User: A lone tyrosine sits among the aliphatic and charged residues of a site on an Lrp-family DNA-binding transcriptional regulator from Gammaproteobacteria, where a helix lies beside strands.

The target sequence is: MPINLDKTDLAILRALQDDGRMTNAELAEKVHLSPTPCLRRIKRLEQAGVIDHYTAEINRSLVGIEISAFVFVQLQRNSKENAAQFERAVEQLNEVQECFVVTGSYDYMLSVATRNLASYDRFIKEKLGDIETVAKVDTTIVLNQVKSRRQLPL

The starting nanobody, numbered sequentially, is: QVQLQESGGGLVQAGGSLRLSCAASRSLDNFNSLNWYRQPPGMQRELVATIINNVARLYADSVKGRFTISRDRARNTVYLQMNSLKPEDTGVYYCNAYYGKASPKGRKDYWGQGTQVTVSS

Folding the sequences together gives this model.
């Protein structure tokens, strides 16, 4: 059952979006609760699935990921069978961070990251290019990431 | 089908410059990428410069700041300006146009015959 989120629940969610490693004591102070009721609210939000999971955001350049691209894919025939085959193949490709079914001239948009030009070339021409159902590939290279806020506007 | 023909290779002293040209038999506007590869003696062919989607220009680390890829759309020609050449730049340079279109047998790309570049110390 969905739960109603009160102002305190939203304040907890906003704070955690800014710092997922905030201690319960720090969070409780920030939202004007004692630690026990604060923890109880966090556990309820986790149990209800409002807090989906915790993760780390990694600085790409500091770990040697130099190429980011959006890759648009059109299948030879967009049948359920061809879509399932493509989606299974993409699932195995670590270079693909996201895969969206999209409207328009293409069937999919992929978010792709590779180390360097050589690995990008292999990904496009071999890994993606070897997927039998792919009819057309169109790549847009990310020149600069102007904004990377992933936080929801709560 | 597209035919690609490279020219402009030759012998040059270290520190010198060369400009390679790749003339195409028809428009290259529909290709996903236009590329220069090189094959050093006894080594595998490597991508050194690319124009992706007619806009983005990317370079291998070994040539950044020294090589510039460009094109002349009216003449259906792709260029590679190579400055501050080093003996390590020696090899056969190939022009490549990558279609990005799949067929049942795979992707189509087109290669030139290659042009030799030799950089002496």
């Amino acid at each position: 059952m969905p739960i109603n989120l009160d102002k305190t629940d939203l304040a907890i969610l906003r704070a955690l979006q800014d710092d997922g490693r905030m201690t319960n004591a720090e969070l409780a102070e920030k939202v004007h609760l004692s630690p026990t009721p604060c923890l109880r609210r966090i556990k309820r939000l986790e149990q209800a699935g409002v807090i989906d999971h915790y993760t780390a955001e990694i600085n790409r350049s500091l770990v040697g990921i130099e190429i980011s691209a959006f890759v648009f894919v059109q299948l030879q025939r967009n049948s359920k069978e061809n879509a399932a085959q493509f989606e299974r193949a993409v699932e195995q490709l670590n270079e693909v961070q996201e895969c969206f079914v999209v409207t328009g001239s293409y069937d999919y948009m992929l978010s792709v990251a590779t180390r360097n030009l050589a690995s990008y070339d292999r990904f496009i021409k071999e890994k993606l290019g070897d997927i039998e159902t792919v009819a057309k590939v169109d790549t847009t290279i990310v020149l600069n990431q102007v904004k990377s806020r992933r936080q929801l506007p709560l | 089908q597209v035919q690609l023909q490279e020219s402009g290779g030759g012998l040059v002293q270290a520190g010198g410059s060369l400009r390679l040209s790749c003339a195409a038999s028809r428009s290259l506007d529909n290709f996903n990428s236009l590329n220069w590869y090189r094959q050093p003696p006894g080594m595998q062919r490597e991508l050194v410069a690319t124009i992706i989607n007619n806009v983005a220009r990317l370079y291998a680390d070994s040539v950044k700041g020294r090589f510039t890829i460009s094109r002349d759309r009216a003449r259906n020609t792709v260029y590679l300006q190579m400055n501050s050449l080093k003996p390590e730049d020696t090899g056969v340079y190939y022009c490549n146009a990558y279609y990005g279109k799949a067929s049942p047998k795979g992707r189509k790309d087109y290669w030139g015959q290659g042009t030799q570049v030799t950089v002496s110390s």

How do they meet?

Reply: All structures and binding effects here are computed, not measured. The binder's CDR2 covers target Leu117, Ile141 and that tyrosine, Tyr120. Framework Tyr37 hydrogen-bonds to target Asp121 and Lys125, while CDR3 pairs its backbone with target Ala135 and Val137.

User: Binder Ile52 rests against target Tyr120 and Ile141, and binder Ala102 against Ala135. Characterise the effect of I52N with A102S.

Reply: Predicted binding suffers greatly, and no reliable pose emerges. Both substitutions put polar groups against nonpolar surface, a plausible cost.

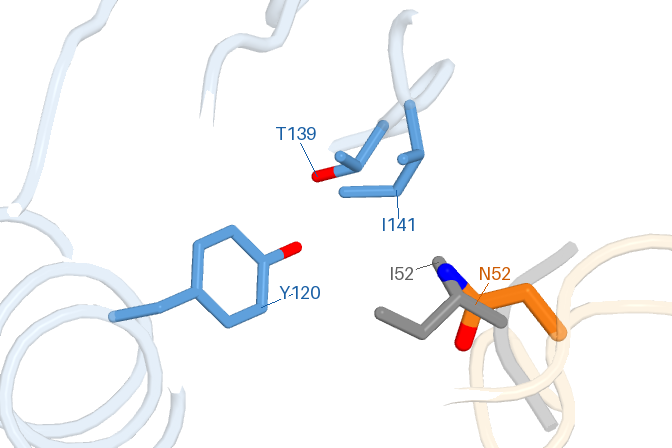
I52N, overlaid on the earlier pose near Tyr120, Thr139 and Ile141, with the old side chain gray, the new one orange and target residues blue. Only one of the repeated predictions is pictured each time, with dashes for its possible hydrogen bonds; the text goes by what most predictions agree on, which may be fewer bonds.

User: Binder Gly100 makes the backbone hydrogen bond to Val137. Would a candidate with I52T, G100R and A102V bind less well than the running best?

Reply: Yes, far less well in the prediction, with its placement uncertain. Arginine may crowd the backbone pairing, or threonine may cover Tyr120 poorly.

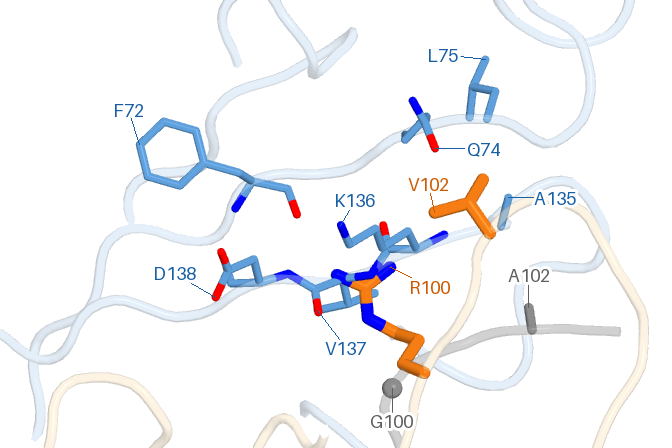
G100R and A102V, overlaid on the earlier pose near Ala135, Lys136 and Val137.

User: In CDR3, Tyr99 has no lasting contact, Lys101 grazes Ala135, and Ala102 also bonds to its backbone. What would you expect from Y99D, K101Y and A102F?

Reply: Expect stronger binding, probably; this becomes the running best. Tyr101 lies against target Lys136, and Phe102 keeps the backbone bond while reaching Gly129, Val134 and Val137. Binder Arg107 now meets Lys125, while Asp99 makes no stable contact. The rings likely bury more surface, though their separate shares are unknown.

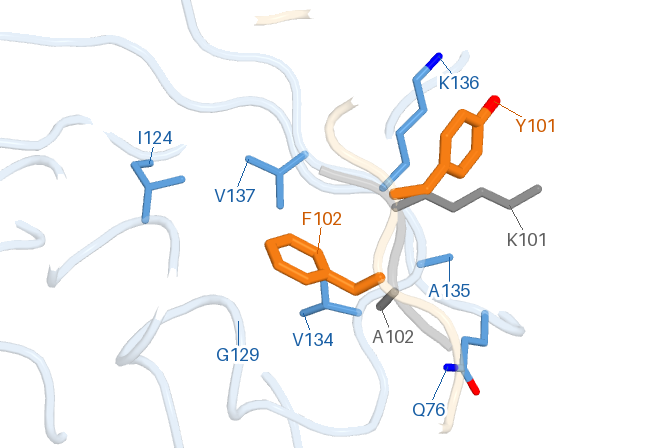
A102F and K101Y beside Gly129, Val134, Lys136 and Val137.

User: Binder Thr50 touches Leu117, Asn53 bonds to the Thr139 backbone, and Phe102 sits on that patch around Val134. Say whether T50M, N53A and F102W raise binding.

Reply: They don't; predicted binding falls sharply, leaving no trustworthy pose. Alanine cannot make asparagine's side-chain hydrogen bond, and either larger residue might not fit.

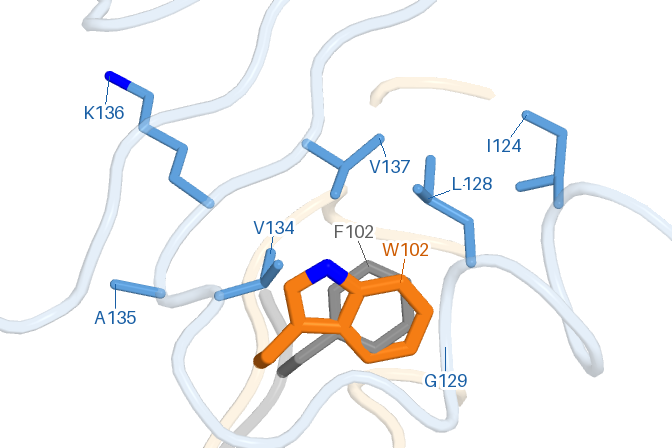
F102W near Leu128, Gly129, Val134 and Val137.

User: Consider Y98I with G100S, where binder Tyr98 leans on Lys125 and Gly100 pairs with Val137. Does this raise, lower or preserve binding?

Reply: It lowers predicted binding. Ile98 still meets Lys125, and Ser100 keeps the pairing while touching Lys136, but binder Asn32 loses a hydrogen bond to target Asp138. The loop may shift slightly.

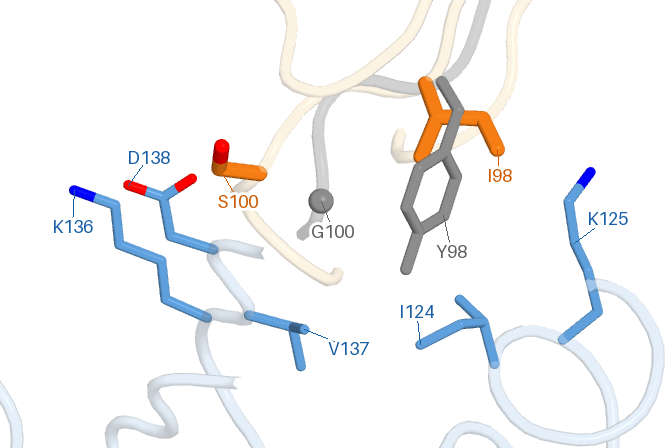
G100S and Y98I near Lys125, Lys136 and Val137.

User: Binder Asn54 has no steady partner, whereas Phe102 covers Gly129, Val134 and Val137. Do N54K and F102M strengthen or weaken the complex?

Reply: Neither, by prediction, so the running best stands. Lys54 finds no partner either. Met102 covers the same patch plus Ala135, suggesting that a long nonpolar chain can replace the ring.

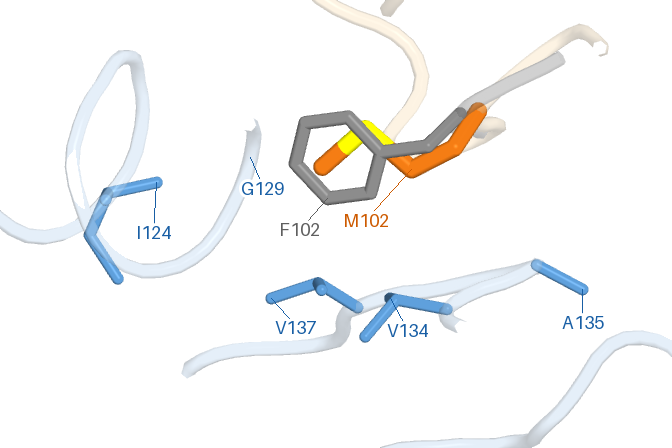
F102M against Gly129, Val134, Ala135 and Val137.

User: Binder Ile52 contacts Tyr120 and Ile141, Tyr59 skims Leu117, and Tyr98 contacts Lys125. Characterise the effect of I52L, Y59S and Y98R.

Reply: Modelled binding suffers badly, without a dependable pose. Arginine beside target Lys125 could be repelled, but the other substitutions may contribute.

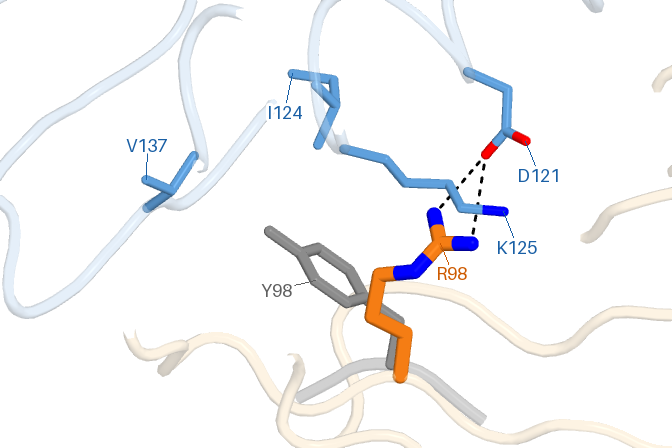
Y98R near Asp121, Ile124 and Lys125.

User: Binder Leu58 spans Leu117 and Ile141, and Pro104 brushes Gln76. Would the L58W, P104M candidate bind less well than the running best?

Reply: Yes, much less well, as computed, and its position is unresolved. Tryptophan may be too bulky there, or losing proline may loosen CDR3.

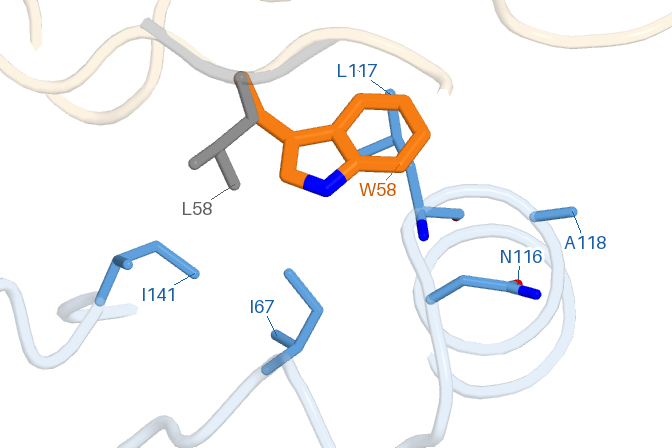
L58W, overlaid on the earlier pose near Leu117 and Ile141.

User: What would you expect from I52V and G100Q, at the binder's contact with Tyr120 and Ile141 and its pairing with Val137?

Reply: Expect much weaker binding, likely. No convincing pose forms. Valine offers less nonpolar surface, and glutamine may crowd the strand.

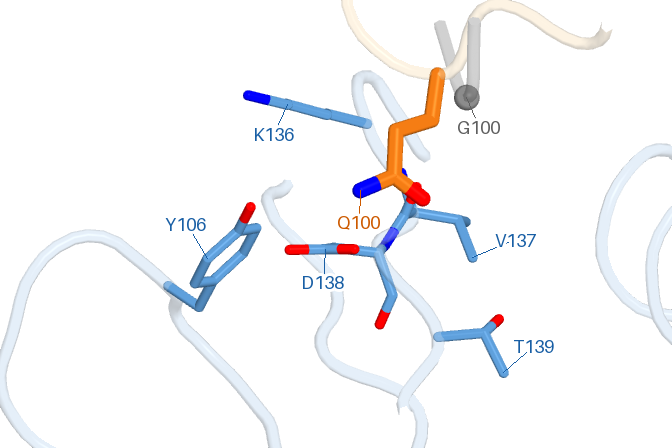
G100Q, overlaid on the earlier pose near Lys136, Val137 and Asp138.

User: Say whether I52L, G100T and F102I raise binding. They alter those same two contacts and the ring over Gly129, Val134 and Val137.

Reply: They don't; they lower it in the prediction. Leu52 keeps Ile141 but loses Tyr120, and Ile102 retains only the backbone bond. Thr100 still pairs and touches Lys136, and binder Asn96 gains a hydrogen bond to Lys125. The lost nonpolar contacts probably outweigh these gains.

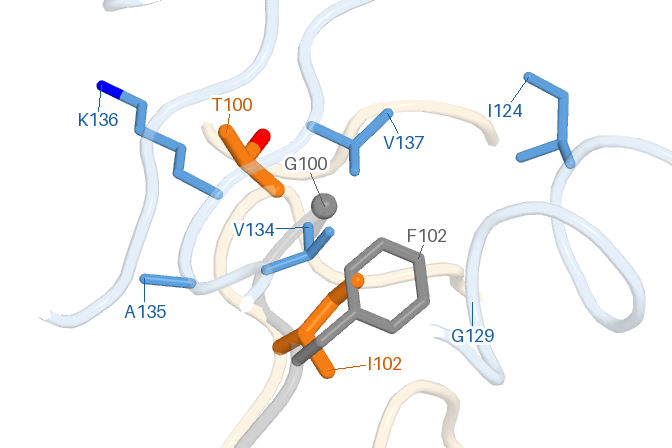
F102I and G100T near Val134, Ala135, Lys136 and Val137.

User: Consider Y98F with D109E. Binder Tyr98 rests on Lys125, and Asp109 forms a salt bridge with it. How does binding respond?

Reply: Predicted binding rises, making this the running best. Phe98 adds Val137 to its Lys125 contact, and Glu109 keeps the bridge. Ile52 gains Thr139, although Asn32 loses its bond to Asp138. Dropping the hydroxyl may suit the nonpolar surroundings, or glutamate's reach may help.

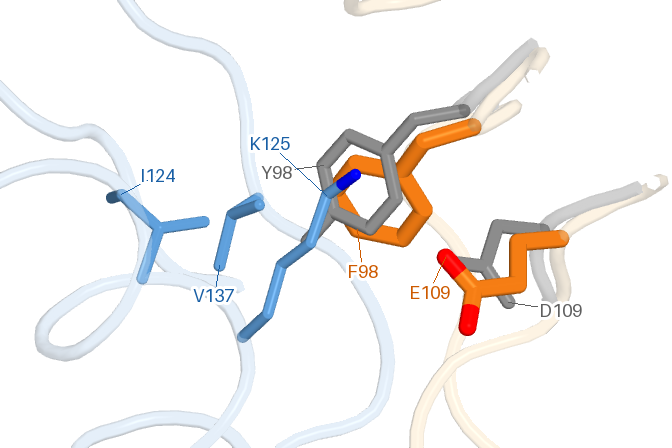
Y98F and D109E near Ile124, Lys125 and Val137.

User: Binder Thr50 touches Leu117, and Gly100 pairs with Val137. Do T50I and G100P strengthen or weaken the complex?

Reply: They weaken the modelled complex greatly. Both contacts persist, but Ile52 loses Thr139, binder Ala56 loses Ile141, and Phe98 trades Val137 for Ile124. Rigid proline or bulkier isoleucine may nudge the binder out of place.

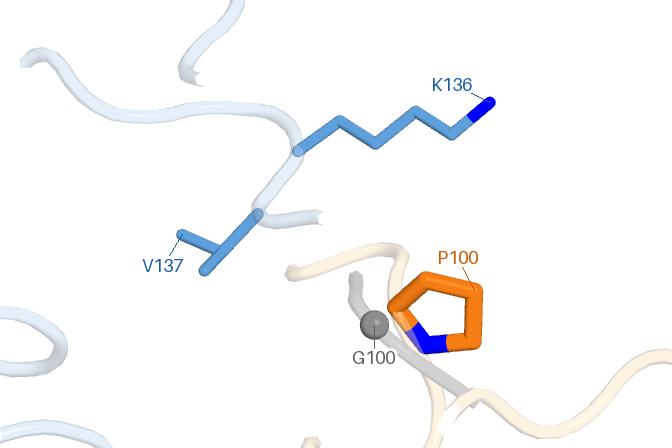
G100P beside Lys136 and Val137.

User: Binder Phe98 touches Lys125 and Val137, while Arg107 lies against Lys125, close to its like charge. Characterise the effect of F98M with R107I.

Reply: Predicted binding improves, and this becomes the running best. Both new side chains contact Lys125, though Met98 gives up Val137. Asn32 now hydrogen-bonds to Asp138 and the Thr139 backbone, and Asn53 to target Thr140. Removing charge repulsion while still covering the lysine's hydrocarbon stem plausibly helps, but neither substitution is tested alone.

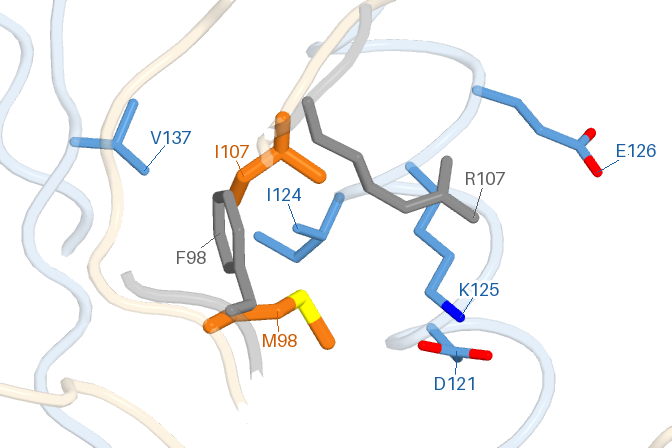
F98M and R107I near Ile124, Lys125 and Val137.

User: Binder Tyr101 lies on Lys136, and Phe102 now covers Leu128, Gly129, Val134, Ala135 and Val137. Would Y101K with F102A bind less well than the running best?

Reply: Yes, far less well, by prediction. The restored residues only graze the target, and Asn53 loses Thr140, although Met98 gains Ile124. This supports the value of the two larger nonpolar surfaces as a pair.

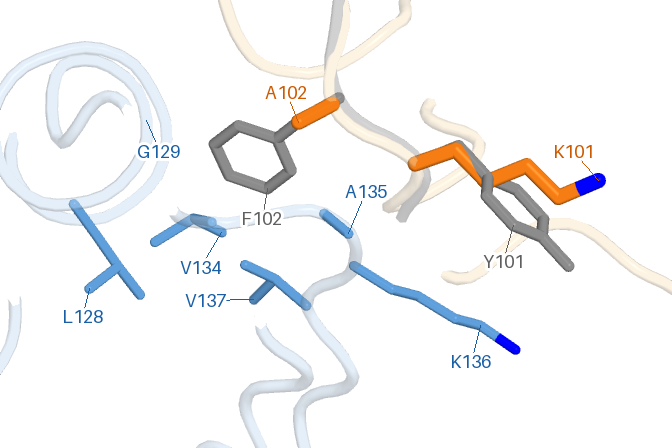
F102A and Y101K near Leu128, Val134, Ala135 and Lys136.

User: Binder Leu58 sits on Leu117 and Ile141, with Tyr59 just brushing Leu117. What would you expect from L58W and Y59M?

Reply: Expect far weaker binding, with no credible pose. Both candidates carrying Trp58 behave this way, pointing to limited room, though each has another substitution.

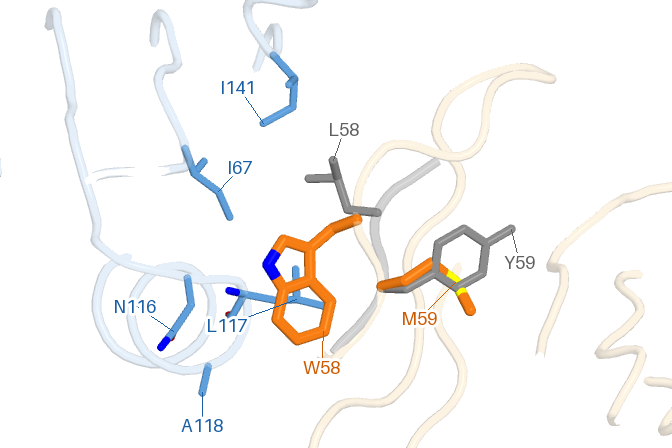
L58W and Y59M, overlaid on the earlier pose near Leu117 and Ile141.

User: Which design comes out best overall?

Reply: The one carrying Y98M, Y99D, K101Y, A102F, R107I and D109E. It has a confidently modelled interface and is predicted to bind far better than the start.

Its sequence is: QVQLQESGGGLVQAGGSLRLSCAASRSLDNFNSLNWYRQPPGMQRELVATIINNVARLYADSVKGRFTISRDRARNTVYLQMNSLKPEDTGVYYCNAMDGYFSPKGIKEYWGQGTQVTVSS

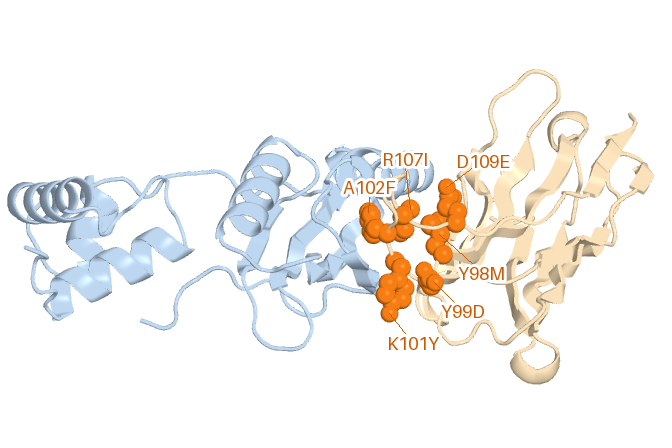
The final complex, with the target pale blue, the binder pale orange and the substituted side chains as orange spheres.

User: What does this target want from a binder?

Reply: The predictions favor nonpolar cover on two patches: binder Ile52 and Leu58 over target Leu117, Tyr120 and Ile141, and phenylalanine or methionine at 102 around target Val134, with Tyr101 on Lys136. Around target Lys125, they favor nonpolar residues at 98 and 107, a carboxylate at 109 and the Tyr37 hydrogen bond. Gly100 pairs with the target backbone, while Asn32 and Asn53 supply further hydrogen bonds along that strand.

They disfavor replacing Ile52 or Gly100, enlarging Thr50 or Leu58, putting a small or branched residue or tryptophan at 102, and placing positive charge near Lys125. Every candidate combines substitutions, so these single-position preferences remain inferences.